The target is a PD(D/E)XK endonuclease domain-containing protein from Streptomyces.

Target sequence: MEKKLSPKARGELTEAIVLAKLIEYGYSVSMPFGDNRRYDMIVDDGRQLHRVQVKTARDGRNAGTIEFNTVSVHPISGRKTRYDGQIEAFVAYHPGNHAFYWAPAAVCTGNVFRLRTAPAKNNQVYGTWLAEPYLLRPVT

Starting minibinder sequence: MEVKTEQKFEGKTLTLRIKIRKDGEDRSFDIRFPGVDSLEDAKKKHAKSFRIALLAIEILAKS

Modelled complex:
């Protein structure tokens, strides 16, 4: 992939990276029909089907944290739209750490989900969760 | 890791079957594209998802 990827192409690359990891980890995936769905794929973990929205995680403001949006943001207007009732989970990829996270939508109550990836003296800096429990795991 | 792909139709659903051999384990995974009459039809109706699937297969093949 060349350095001149459009935002659309970069987003599609992230979705492909996540899809490849899910396949590697043994999940079954179905792709949605049409292009107006609020989820990117349906992921089957052998117990239930999950509507999944793929997100790219970025470095957080605080050292040792990463974060990703849990709303869509219109690229021009900046309008934020939640996914309530439309998805079961986010799957986020952090390129810097090469790490994948599965976050149930039910725990993502704000517009940004923040994860601590390195230890701190306290468990929380205003709305930050420990990252380890949210790491994507192989299907069992 | 060895990755192979197969295509088949089951009714109006195109299935891309991905076969993975790694560390002595065999796994098979299906990506489904419903509501299509042909491969060419799938590429039109599921254009984004088809591109994403092909990229994912390419990533798996390289890893």
């Amino acid at each position: 992939m060349e350095k001149k990827l459009s935002p659309k192409a970069r987003g599609e690359l992230t979705e492909a990276i996540v899809l490849a990891k899910l396949i590697e980890y043994g999940y079954s995936v179905s792709m949605p029909f049409g292009d107006n769905r609020r989820y990117d794929m349906i992921v089957d973990d052998g117990r239930q089907l999950h509507r999944v929205q793929v997100k790219t995680a970025r470095d957080g403001r605080n050292a040792g944290t990463i974060e990703f949006n849990t709303v869509s943001v219109h690229p021009i207007s900046g309008r934020k739209t939640r996914y309530d009732g439309q998805i079961e989970a986010f799957v986020a990829y952090h390129p810097g750490n090469h790490a994948f996270y599965w976050a149930p939508a039910a725990v993502c109550t704000g517009n940004v989900f923040r994860l601590r990836t390195a230890p701190a003296k306290n468990n929380q800096v205003y709305g930050t969760w420990l990252a380890e429990p949210y790491l994507l795991r192989p299907v069992t | 890791m060895e990755v192979k792909t197969e295509q088949k139709f089951e009714g109006k659903t195109l299935t891309l079957r991905i076969k993975i051999r790694k560390d002595g384990e065999d796994r098979s995974f299906d990506i489904r594209f419903p509501g299509v009459d042909s491969l060419e039809d799938a590429k039109k109706k599921h254009a984004k998802s088809f591109r994403i699937a092909l990229l994912a297969i390419e990533i798996l093949a390289k890893s």

Every structure and outcome here is computed, and none rests on a binding measurement.

What does S49M, in the binder's second helix, do to the starting design? Predicted affinity rises. Ser49 already lies against target Met31, and methionine keeps that contact with a longer, nonpolar side chain that probably suits this neighbor better. Nearby contacts shift too, with binder Phe29 now reaching target Leu19. This mutant becomes the reference, the design to which later mutations are added and against which they are judged.

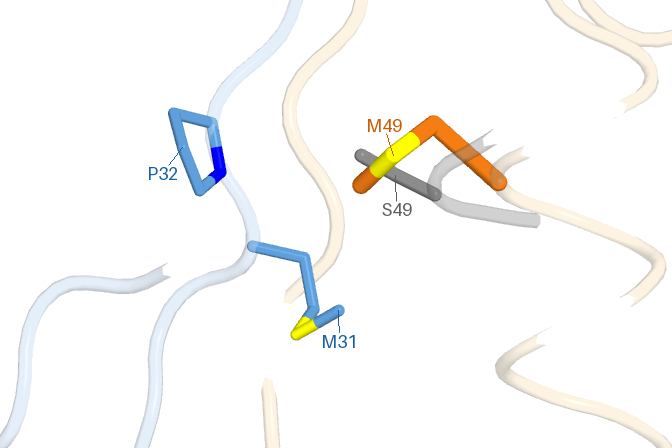
S49M beside target Met31 and Pro32, with the old side chain gray, the new one orange and target residues blue, as in all the close-ups. Here and below, any dashes link polar atoms that lie close in one sampled model; the text goes by what most predictions agree on, which may be fewer bonds.

How does R27Y/H46Y/I59Y compare with the reference? It ranks worse. In the binder's third strand, Tyr27 lacks the hydrogen bond that arginine makes to the backbone of target Ile23. In the second helix, Tyr59 keeps target Ile17 and Ala20 but loses Ala16, while loop residue 46 hardly meets the target in either form. Either loss could matter, and the mutant is set aside.

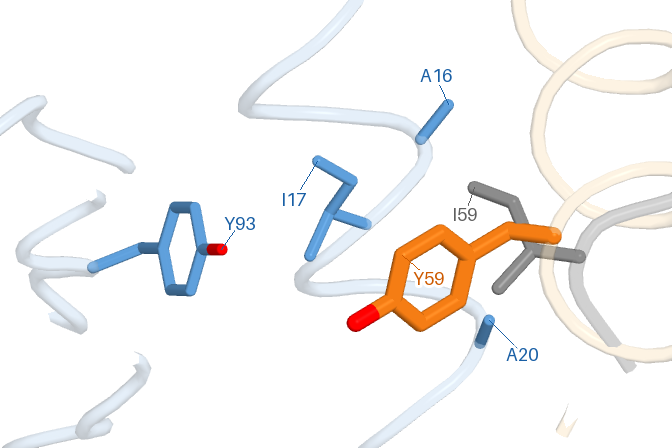
I59Y with target Ala16, Ile17, Ala20 and Tyr93.

What happens with R51Q, in the second helix? The modelled interaction gets weaker. Binder Arg51 forms a salt bridge with target Glu12, whereas neutral glutamine finds no lasting partner. The mutation also removes a positive charge near target Lys8, but the salt bridge appears to be worth more than that relief. Arg51 stays.

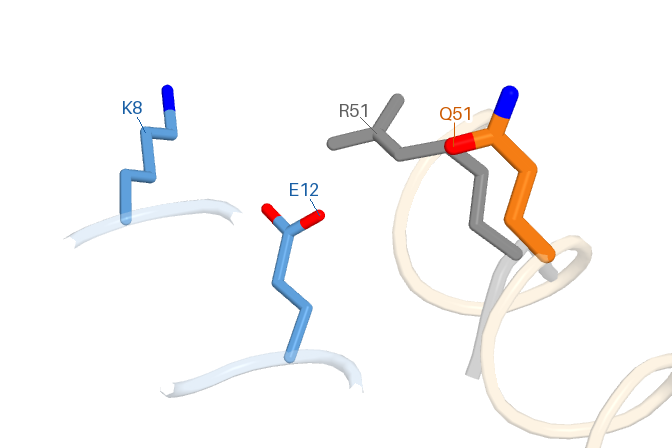
R51Q with target Lys8 and Glu12.

How does the third strand respond to R27F/D30T/I31F? Predicted affinity falls sharply. In the reference, binder Asp30 and Arg32 make backbone hydrogen bonds to the target strand at Val29 and Met31, as neighboring strands do in a sheet. These bonds vanish, as does the one from position 27, and binder Phe29 leaves target Leu19 and Val29. Phe31 still touches target Met31, but the strand pairing seems disrupted, and no single mutation can be blamed.

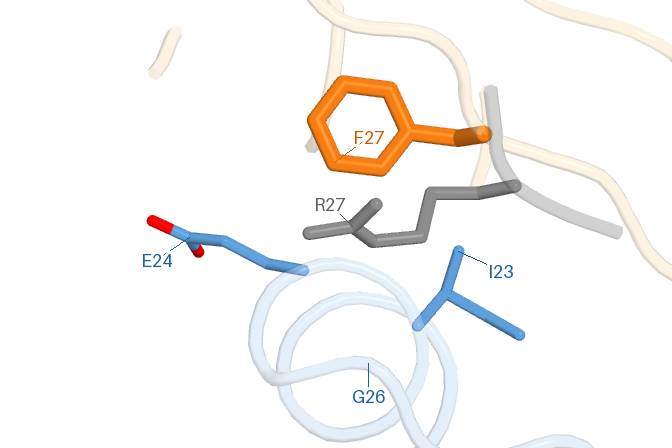
R27F with target Ile23, Glu24 and Gly26.

What is the effect of R27K/R32A/K48G? The ranking is essentially unchanged, and the reference stays. Lysine at 27 preserves the hydrogen bond to the backbone of target Ile23 and adds Glu24. Ala32 still bonds to target Met31, and now to Phe33, through its backbone, which needs no long side chain. Gly48 gives up most of the contact with target Glu12. Either each change is tolerated or small effects cancel.

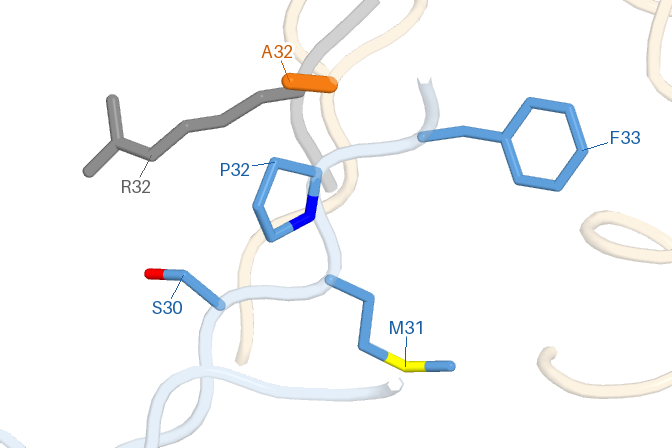
R32A with target Ser30, Met31, Pro32 and Phe33.

Where does D30S/A56D/I59L land? It ranks far worse, and the prediction finds no reliable placement for the binder. In the reference, Ala56 of the second helix rests against target Ala16 and Leu19, a nonpolar spot where a charged aspartate would probably be costly. However, Asp30 in the paired strand and Ile59 on the target helix change too, so the cause is uncertain.

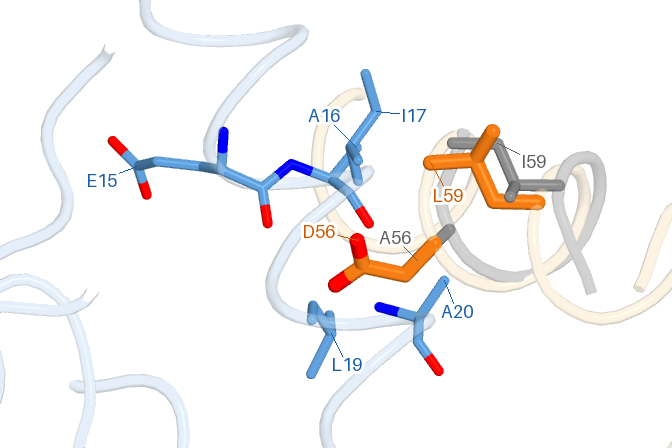
A56D and I59L laid onto the reference pose, with target Ala16, Ile17, Leu19 and Ala20.

What comes of F29I/F33Y/M49I? The predicted effect is negative. The smaller Ile29 holds on to target Leu19 and Ile23 but no longer reaches Val29, and binder Arg32 loses its backbone bond to target Met31. Tyr33 has no stable contact, though the binder's phenylalanine there had little to begin with. Ile49 touches target Phe33 as well as Met31, which apparently does not offset the losses along the strand.

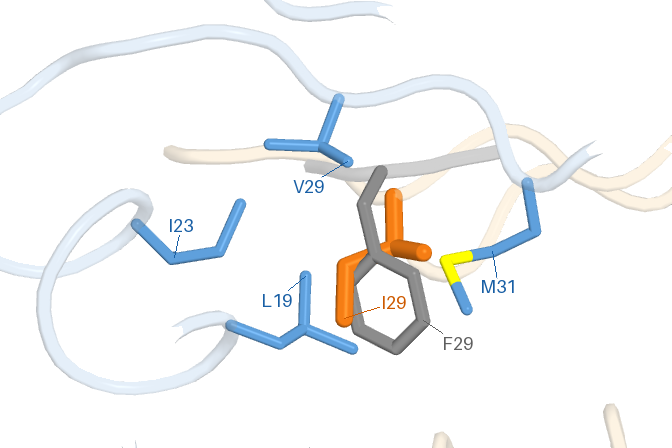
F29I with target Leu19, Ile23, Val29 and Met31.

How does R27T/K48N/A56H fare? Predicted affinity drops steeply, and no dependable complex emerges. Threonine is probably too short to replace the hydrogen bond of binder Arg27, and asparagine changes a residue that lies against target Glu12. Histidine puts a bulky polar ring where alanine meets target Ala16 and Leu19. Crowding there is plausible, though this mutant cannot separate the causes.

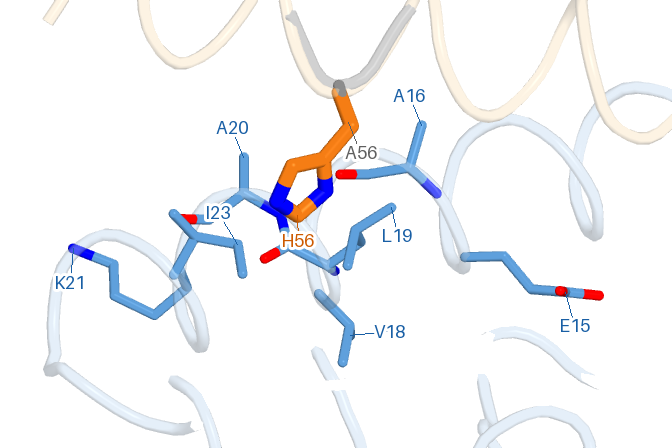
A56H laid onto the reference pose, with target Ala16, Leu19, Ala20 and Ile23.

What does S28V/F29Q/I59Y do? The modelled interaction weakens. Polar Gln29 keeps only Ile23 of the nonpolar target patch that phenylalanine covers, Val28 makes no firm contact, and binder Asp30 loses its backbone pairing. Tyr59 leaves target Ala16 and Ala20, touching Leu13 and Ile17. A salt bridge appears between binder Lys22 and target Glu24, but it seems unable to compensate.

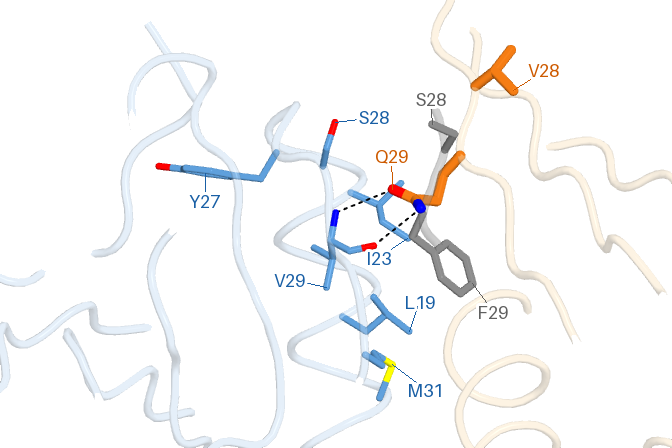
F29Q and S28V with target Leu19, Ile23, Tyr27, Val29 and Met31.

What follows from I52Q, in the second helix? This mutant ranks worse. Binder Ile52 lies across target Glu12, Glu15 and Ala16. Glutamine gains hydrogen bonds to Glu15 and the backbone of Glu12 but loses Ala16. Polar groups must shed water to form such bonds, so the likely lesson is that nonpolar packing is worth more here, even beside acidic residues.

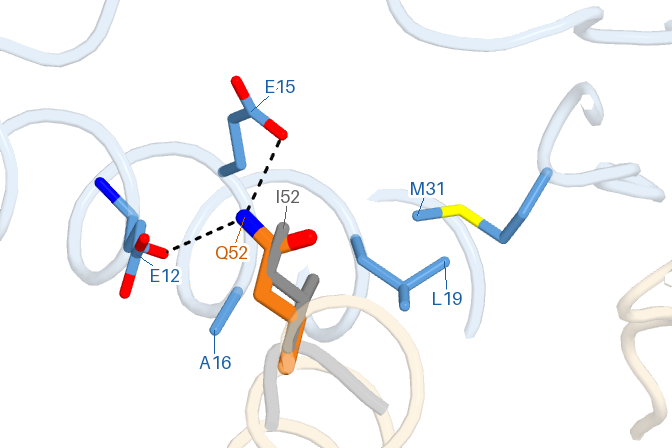
I52Q with target Glu12, Glu15, Ala16, Leu19 and Met31.

What about A56I on its own? The predicted effect is strongly negative, and the binder cannot be placed with any confidence. Isoleucine is nonpolar like alanine, so the trouble is probably size. Its branched side chain may not fit where the binder helix closely approaches target Ala16 and Leu19.

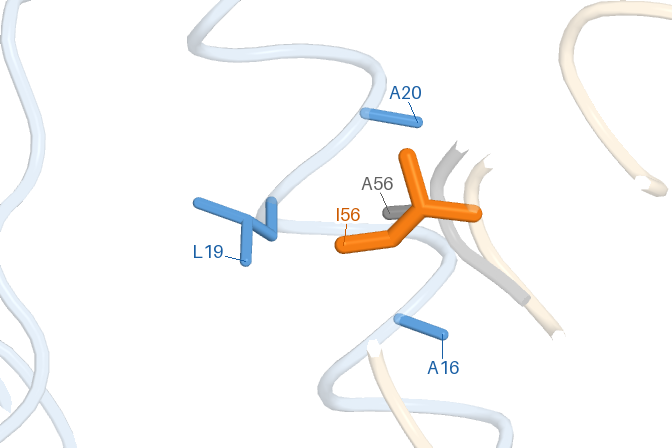
A56I with target Ala16, Leu19 and Ala20.

How does M49F affect the design? Predicted affinity falls a long way. Phe49 keeps target Met31 and adds Phe33, while binder Arg27 loses its touch on target Gly26. These contacts do not explain so large a drop, although a rigid ring may fit less readily than flexible methionine. Met49 is retained.

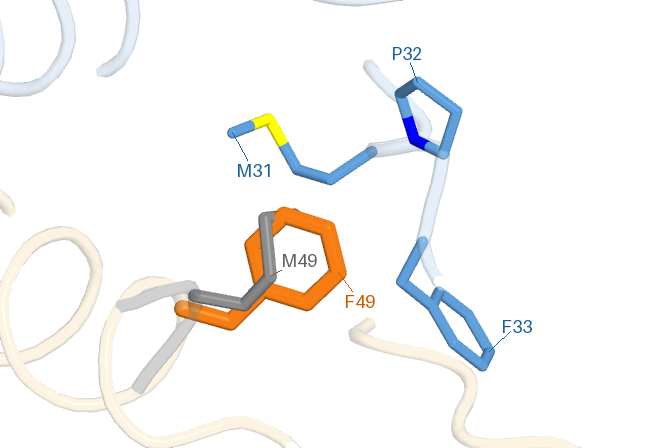
M49F with target Met31, Pro32 and Phe33.

What does A56M produce? The modelled interaction gets much weaker. Met56 reaches target Leu19, Ala20 and Ile23 but loses Ala16. Meanwhile binder Phe29 comes off target Leu19, and Arg27 stops packing against target Ile23 and Gly26. The longer side chain seems to displace its neighbors, in keeping with the poor ranking of every larger residue tried at 56.

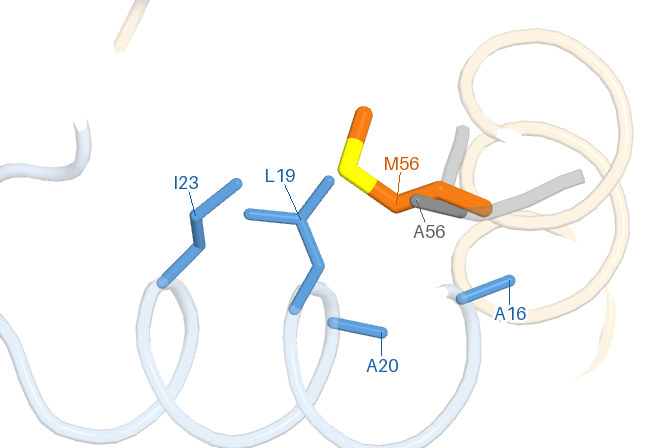
A56M with target Ala16, Leu19, Ala20 and Ile23.

What is the result of L60F, near the end of the second helix? Predicted affinity rises. Leucine touches target Ala20 and Ile23, whereas phenylalanine lies against Ile23 and Glu24. Binder Arg27 also regains a hydrogen bond to the backbone of target Glu24 that was present in the starting design. There is probably room for a broad ring at this end of the target helix. The mutant becomes the reference, carrying S49M/L60F.

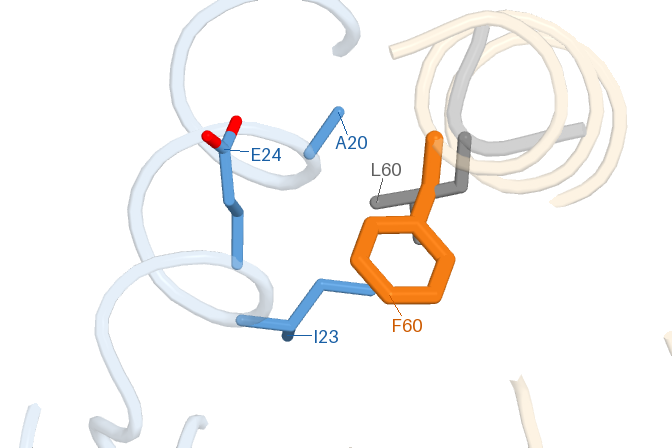
L60F with target Ala20, Ile23 and Glu24.

How does T5V/R32I/L55M compare with this reference? It ranks better, and all three mutations are carried forward. Met55 extends the contact of leucine with target Leu13 and Ala16 to include Glu12. Ile32 bonds through its backbone to target Phe33 as well as Met31. Val5, in the first strand, stays clear of the target, as threonine did. Wider helix packing and isoleucine's preference for strands could both help, but the credit cannot be divided.

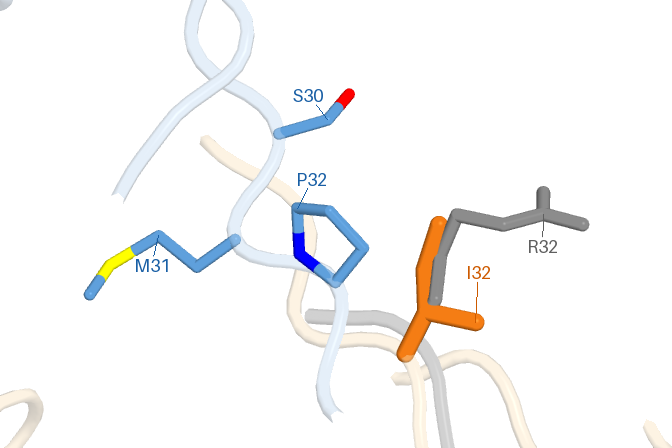
R32I with target Ser30, Met31 and Pro32.

What does K48R bring to the second helix? The predicted effect is neutral. Lysine rests against target Glu12, and arginine adds salt bridges to Glu12 and Glu15. Water may compete with these charge pairs enough to leave little net gain. The reference keeps Lys48.

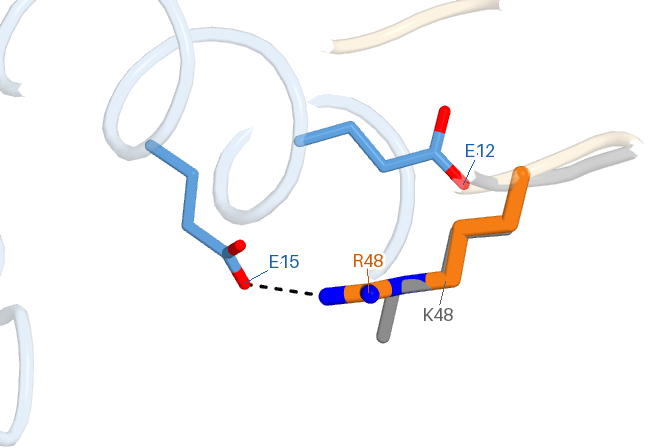
K48R with target Glu12 and Glu15.

What happens with K44R, in the first helix? Predicted affinity stays about level. Neither side chain makes sustained contact with the target and the charge is conserved, so there is little reason for a change. Lys44 remains.

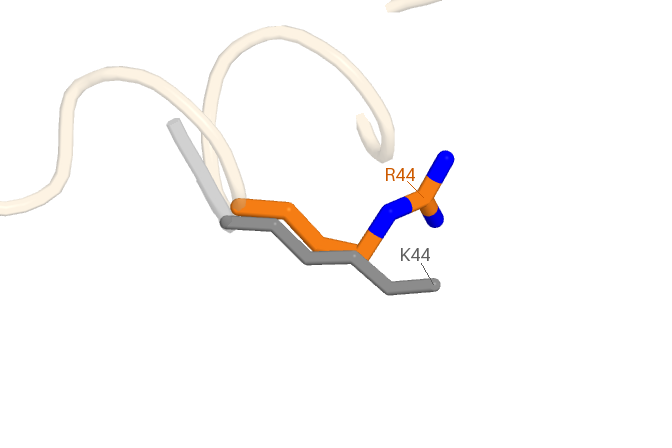
K44R, with no target residue near enough to be drawn.

The best design overall carries T5V/R32I/S49M/L55M/L60F. It ranks far better than the starting design, and its interface is predicted with confidence.

Final sequence: MEVKVEQKFEGKTLTLRIKIRKDGEDRSFDIIFPGVDSLEDAKKKHAKMFRIALMAIEIFAKS

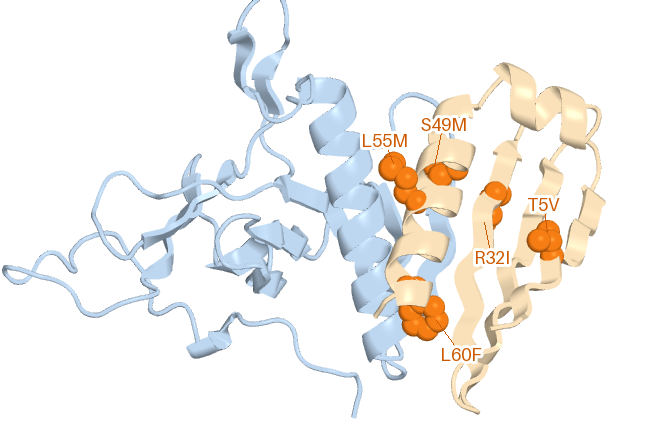
The whole final complex, with the target pale blue, the binder pale orange and the side chains that differ from the start as orange spheres.

Against this target, the predictions favor a binder that lays a helix along the target helix from Glu12 to Glu24 and pairs a strand with the target stretch from Val29 to Phe33. On the binder helix, they favor nonpolar Ile52, Met55 and Ile59 around target Ala16, a small alanine at 56, and an aromatic ring at 60 against target Ile23 and Glu24. Methionine is the best residue tried at 49, facing target Met31. Arg51 supplies a useful salt bridge to target Glu12, whereas further charge pairing from position 48 brings no predicted gain.

On the binder strand, the predictions favor intact backbone bonds from positions 30 and 32, and Phe29 over target Leu19, Ile23 and Val29. Position 27 appears to need a long hydrogen bond donor, arginine or perhaps lysine, to reach the target backbone at Ile23 and Glu24. The changes to avoid are added bulk at 56, phenylalanine at 49, glutamine at 51 or 52, and combinations that loosen the strand pairing.